Side-chain swaps in a minibinder against a Papilio odorant-binding protein

The target was general odorant-binding protein 2-like from Papilio, or possibly one domain of it, and the binder was a helical design of 64 residues.

Target sequence: MDMGLLHWCLSCALAGLALTAAPAAATAEIMSHVTAHFGQTLEECREESGLTMDMMEAFAHYWSEDFGKATVQREFGCALICMSHKFSLLQDDVRLHHLNMDDYIRSFPNGELLSTKMVSMIHECERQYDSVEDDCDRIVDVSLCFRSAAQREGIAPNLAMVEAALEQYT

Starting binder sequence: MTDEEKEEEVERIERRLRRLKRKNPGNPAIETFIFFILSQALYLAADPDDDPEDILERVLDFMD

The site was mostly helical. One stretch of the target, from Leu159 to Thr170, faced binder helix 1, while the stretches from Thr35 to Glu43 and Met53 to Ser64 lay mainly against helix 2. Together they presented hydrophobic side chains interspersed with acidic ones. All structures and binding outcomes described here were computed, and none came from an experiment. Each variant was made from, and compared with, the best design so far, called the template.

(1) F33V was predicted to weaken binding. In the template, Phe33 of binder helix 2 rested against target Thr35, but the variant could not be placed reliably on the target. The short, branched valine probably left unfilled some of the space occupied by the ring.

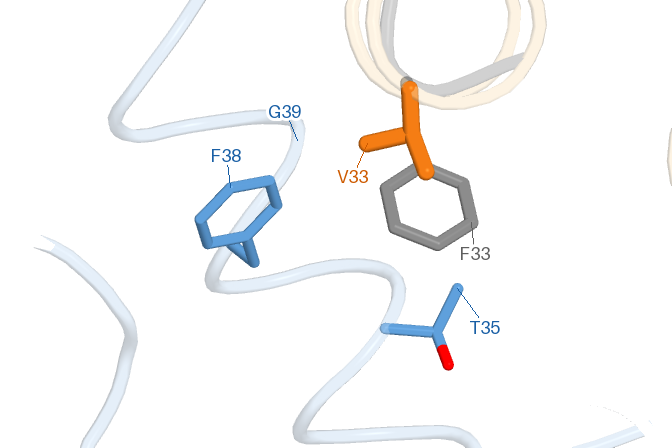
The F33V variant laid onto the template's pose near target Thr35, Phe38 and Gly39, with the old side chain in gray, the new one in orange and target residues in blue. Here and below, any dashes link polar atoms that lie close in one sampled model; the text follows the consensus of the predictions, so the two can differ.

(2) Weaker binding was also predicted for S39K. Binder Ser39, in helix 2, had only grazed target Ala60, and with lysine there no dependable binding arrangement emerged. A charged group may have been costly to bury against this nonpolar spot.

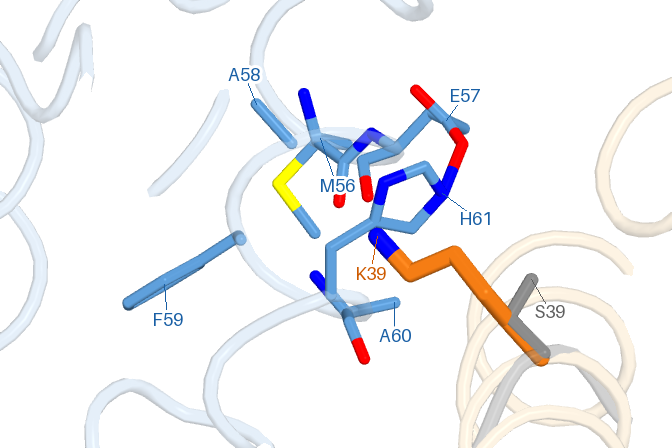
S39K laid onto the template's pose, beside target residues Met56 to His61.

(3) F36H was predicted to weaken binding, and left the binder's placement uncertain. Phe36 of helix 2 had made only light contact with target Ala60, which did little to explain the result. The more polar histidine ring may have suited the hydrophobic surroundings poorly.

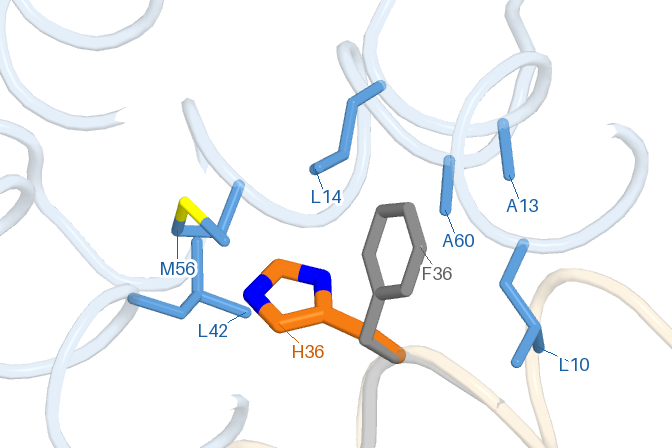
F36H laid onto the template's pose, with target Leu42, Met56 and Ala60 among the residues drawn.

(4) E9V was predicted to strengthen binding. Glu9 of binder helix 1 had lain against target Leu159 and Glu163, close to the latter's negative charge. Valine kept both contacts, so the gain plausibly came from relieving the repulsion and offering the leucine a nonpolar neighbour. This variant became the template.

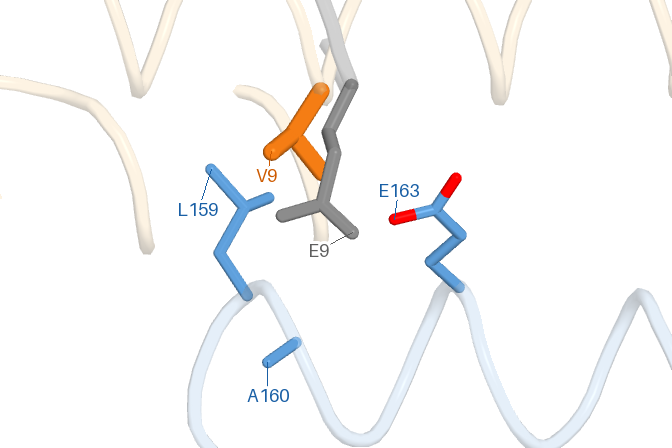
E9V beside target Leu159, Ala160 and Glu163.

(5) Together, L44F and L56R strengthened predicted binding. At the end of helix 2, binder Leu44 had met target Asn158 and Leu159, and phenylalanine additionally reached Trp63, Pro157 and Val162. In helix 3, Leu56 had no consistent partner in the template, whereas arginine formed salt bridges with target Asp54 and Glu57. Either swap could have supplied the gain, and both were carried forward.

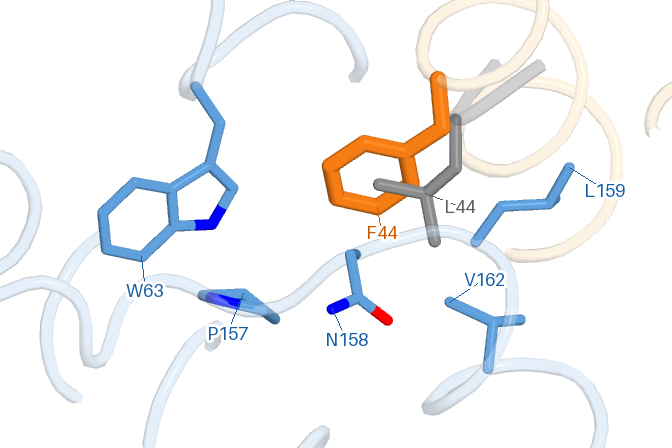
L44F among target Trp63, Pro157, Asn158, Leu159 and Val162.

(6) D3A, S39M and Y43L left predicted binding essentially unchanged. Binder position 3 stayed clear of the target, Met39 settled against target Ala60 more fully than serine had, and Leu43 kept the tyrosine's contact with target His61 while adding Ala60. Elsewhere, binder Arg16 and Ile30 gained contacts, but Arg56 lost its salt bridge to target Asp54. The tolerance of methionine suggested that lysine's charge, more than its length, had mattered at position 39. The template was retained.

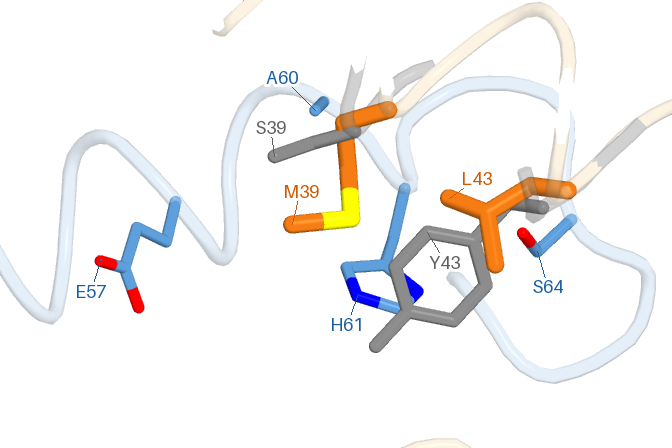
Y43L and S39M near target Glu57, Ala60, His61 and Ser64.

(7) The combination of I30V, Y43L and F44H was predicted to weaken binding. Binder position 30 had no lasting target contact before or after, and Leu43 still lay against target His61. His44 kept target Pro157, Asn158 and Leu159 but lost Trp63 and Val162. A polar ring in this hydrophobic patch was the likeliest cause, although the swap was not tested alone.

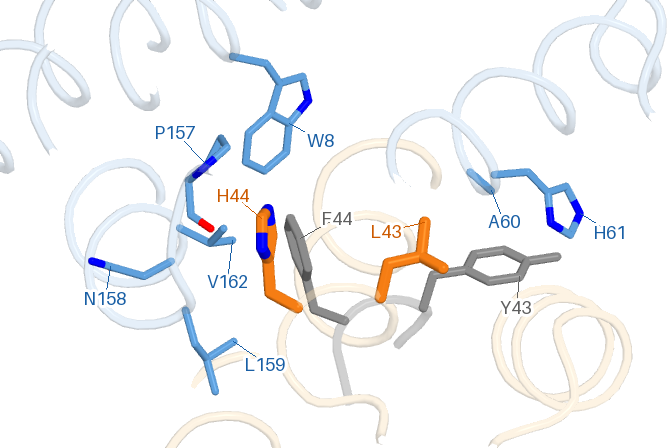
F44H and Y43L, with target His61, Pro157, Leu159 and Val162 among the residues drawn.

(8) Stronger binding was predicted for A29K, I30V and F62V together. Near the start of helix 2, binder Ala29 had touched target Gln40; lysine instead extended along Glu43 and Glu44 and formed a salt bridge with the latter. Neither position 30 nor 62 engaged the target consistently, before or after. Binder Thr32 gained packing against target Glu43 and Met56, and Arg16 against Thr170, while Phe33 lost Thr35. Charge pairing was an attractive but unproven explanation, and all three swaps entered the template.

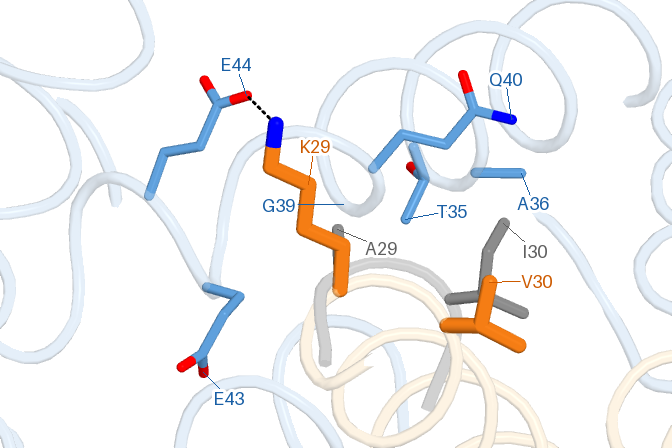
A29K and I30V near target Thr35, Ala36, Gly39, Gln40, Glu43 and Glu44.

(9) F35W made no appreciable difference to predicted binding and was not kept. Binder Phe35, in helix 2, had covered target Met53, Met56 and Glu57, and tryptophan held the latter two. Binder Tyr43 gained target Ala60 but lost its hydrogen bond to His61, and Thr32 lost Met56. The larger ring apparently fitted without offering an advantage.

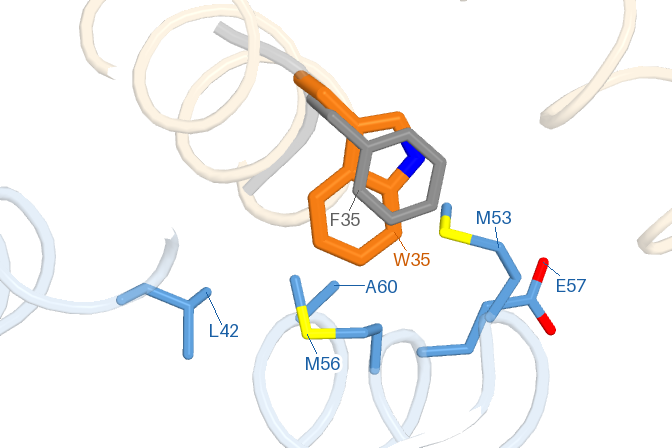
F35W beside target Leu42, Met53, Met56, Glu57 and Ala60.

(10) I13L, R16M and A46K were predicted to weaken binding greatly. In helix 1, binder Leu13 kept the isoleucine's contacts with target Glu163 and Leu166 and added Val162. Met16 stayed against target Leu166 and Glu167 but lost the arginine's packing and hydrogen bond with Thr170. Lys46, in a loop, merely brushed target Asp66. The binder shifted, parting its Val10 from target Leu159, Arg12 from Glu163 and Phe33 from Ala36. A disturbed seating of helix 1 seemed likely, but no single swap could be blamed.

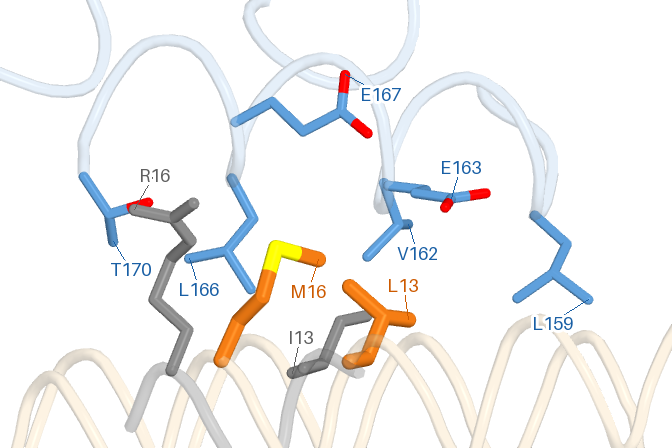
I13L and R16M along target Leu159, Val162, Glu163, Leu166, Glu167 and Thr170.

(11) With A45M, predicted binding stayed about the same. Binder Ala45, at the end of helix 2, had lightly touched target Leu159, and methionine found no stable partner. Its extra length apparently went unused, and the template stood.

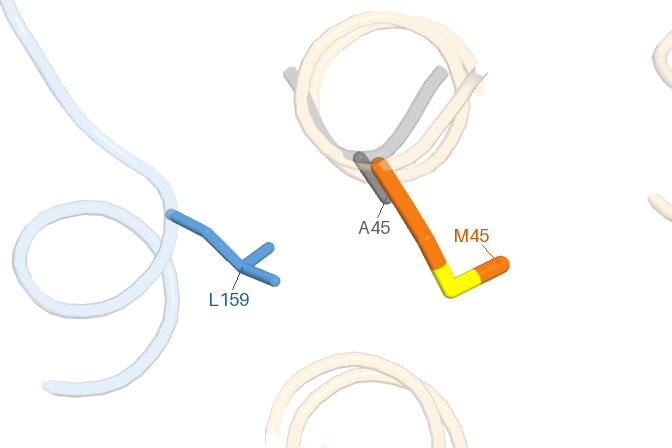
A45M near target Leu159.

(12) A41G was predicted to weaken binding. Binder Ala41 had made slight contact with target Leu159 and Val162, and glycine retained only the touch on Leu159. Removing the methyl group may have left a small gap, and glycine's flexibility may also have destabilized helix 2.

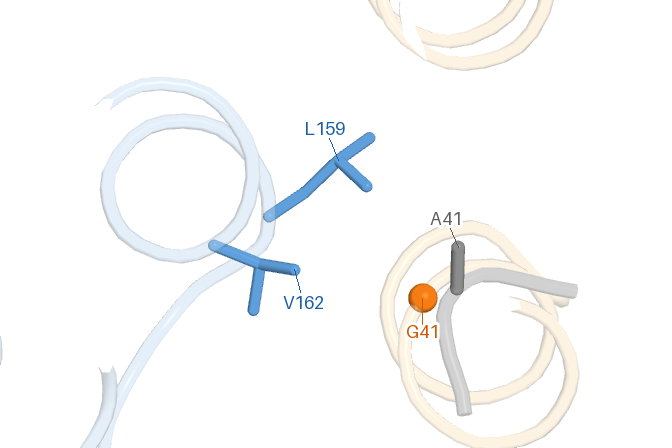
A41G beside target Leu159 and Val162.

(13) A large loss of predicted binding followed T32Y, F35Y and Y43M. Binder Thr32 had fitted against target Leu42, Glu43 and Met56 and hydrogen-bonded to Glu43, whereas tyrosine only skimmed Thr35. Tyr35 held none of the phenylalanine's contacts. Met43 lay on target Ala60 and His61, without the former hydrogen bond to His61 or contact with Phe67. The binder moved, and its Arg12, Arg16 and Pro28 also lost contacts. Crowding at position 32 was one possible cause among the three swaps.

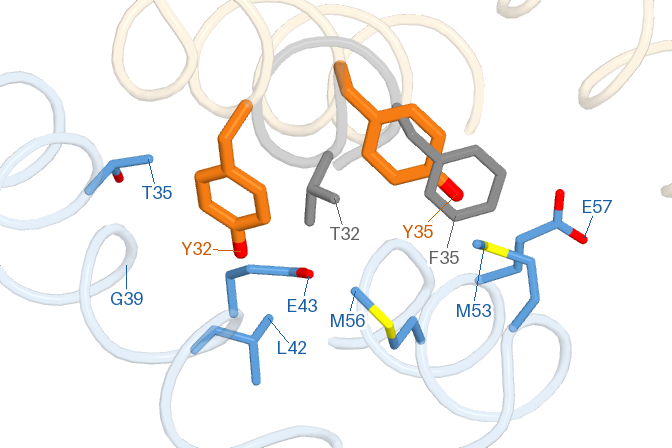
T32Y and F35Y, with target Thr35, Leu42, Glu43, Met53, Met56 and Glu57 among the residues drawn.

(14) I13L, K29I and A41I were predicted to weaken binding severely. No reliable model of the complex resulted, so the new contacts were unknown. Isoleucine at binder position 29 could not have kept the salt bridge to target Glu44, and at position 41 it may have been too bulky beside target Leu159 and Val162. Leucine at position 13 also altered the shape presented to target Glu163 and Leu166.

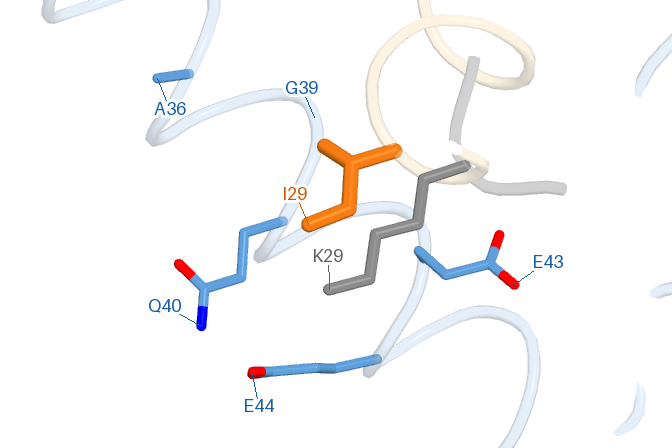
K29I near target Ala36, Gly39, Gln40, Glu43 and Glu44.

(15) For R12S, the prediction was weaker binding. Arg12 of binder helix 1 had lain along target Glu163 and formed a salt bridge with it, while serine made only a hydrogen bond. A short, neutral side chain apparently could not replace the arginine's charge and packing.

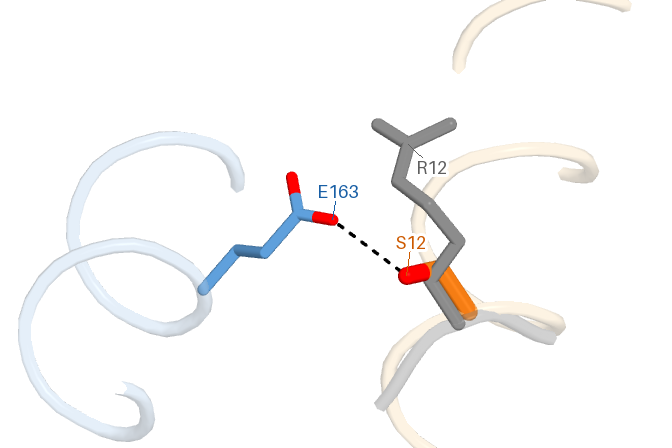
R12S opposite target Glu163.

(16) F44L, which restored the starting residue, was predicted to strengthen binding. Binder Leu44 kept target Trp63, Asn158 and Leu159 but gave up Ser64, Pro157 and Val162. Binder Phe33 exchanged target Ala36 for Tyr169, and Tyr43 lost its hydrogen bond to His61. These contacts did not readily explain the gain, though the smaller hydrophobic side chain may have let helix 2 settle better. The result hinted that L56R had driven the gain in variant 5, but the template had changed in between. Leu44 was carried forward.

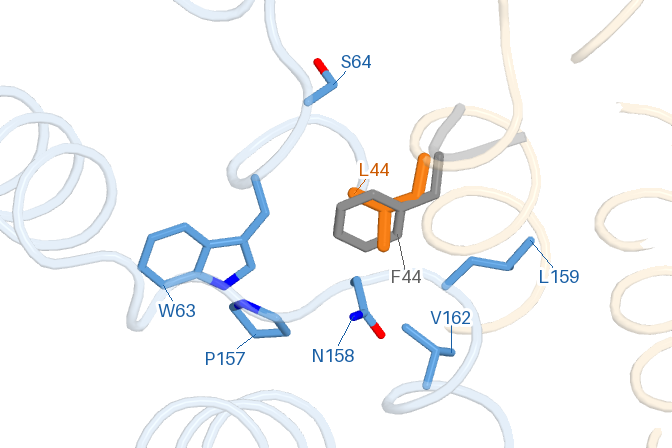
F44L among target Trp63, Ser64, Pro157, Asn158, Leu159 and Val162.

(17) Pairing I13L with Y43E was predicted to weaken binding sharply. Binder Leu13 met target Glu163 and Leu166, as isoleucine had. Tyr43 had rested on target Glu57 and His61 and hydrogen-bonded to Glu57; glutamate kept only His61 and may have been repelled by Glu57. Packing was also lost between binder Arg12 and target Glu163, Phe36 and Leu42, and Gln40 and Ala60. Every variant containing I13L had fared much worse, but that swap was never isolated.

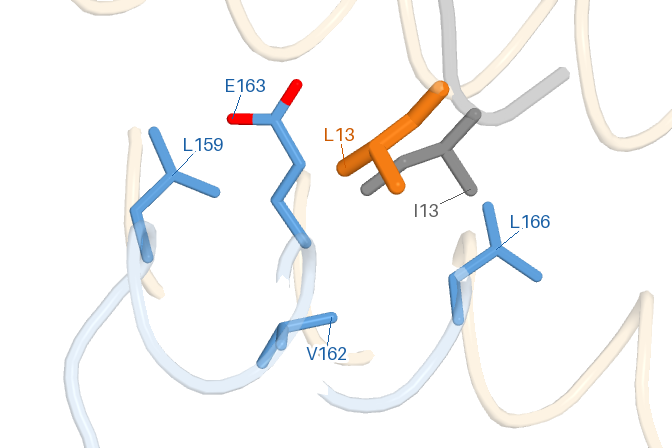
I13L beside target Leu159, Val162, Glu163 and Leu166.

(18) F35Q weakened predicted binding. Where binder Phe35 had spread across target Met53, Met56 and Glu57, glutamine made only glancing contact with Met53, and a new contact between binder Tyr43 and target Ala60 did not compensate. Given the tolerance of tryptophan, this methionine-rich surface appeared to favor a large, mostly nonpolar ring.

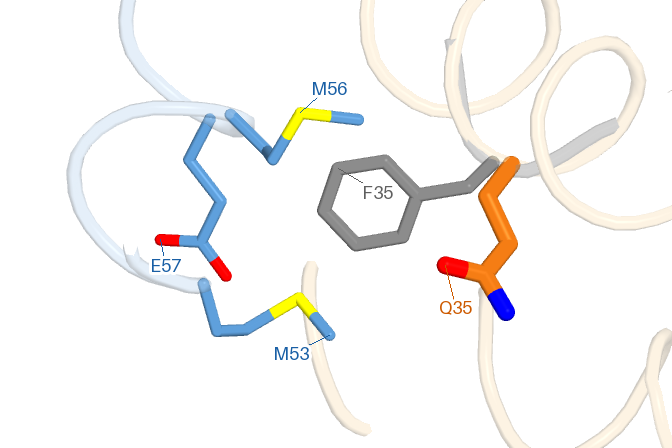
F35Q near target Met53, Met56 and Glu57.

The best design overall was variant 16, which differed from the start by E9V, A29K, I30V, L56R and F62V. It was predicted to bind far more strongly than the starting design, and its interface was modelled with confidence.

Final binder sequence: MTDEEKEEVVERIERRLRRLKRKNPGNPKVETFIFFILSQALYLAADPDDDPEDIRERVLDVMD

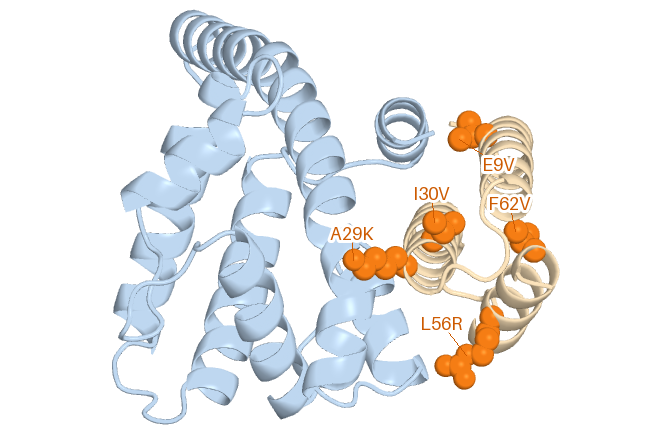
The final complex, with the target in pale blue, the binder in pale orange and side chains differing from the start as orange spheres.

The predictions favored a hydrophobic centre bordered by positive charge. On binder helix 1, Val9, Val10, Ile13 and Leu17 covered the surface formed by target Leu159, Glu163 and Leu166. On helix 2, they favored Phe33 near target Tyr169, phenylalanine or tryptophan at position 35 over Met56, Phe36 against Leu42, Phe59 and Ala60, and leucine at position 44 against Trp63 and Leu159. Small binder residues suited positions 32 and 41, with Thr32 hydrogen-bonding to target Glu43, while Tyr43 did the same with Glu57.

Around this centre, binder Arg12 paired with target Glu163, Arg16 with Glu167, and Arg56 with Asp54 and Glu57. Lys29 lay against target Glu43, although its salt bridge to Glu44 was absent from the final model. Of these basic residues, only Arg12 was tested alone.

The predictions disfavored an acidic residue at binder position 9, valine at 33, polar replacements at 35 and 36, lysine at 39 and glycine at 41. Evidence from combined swaps also counselled caution with leucine at 13, methionine at 16, bulky residues at 32 and 41, glutamate at 43 and histidine at 44. Matching charge and shape appeared to matter more to predicted binding than enlarging a side chain to reach more of the target.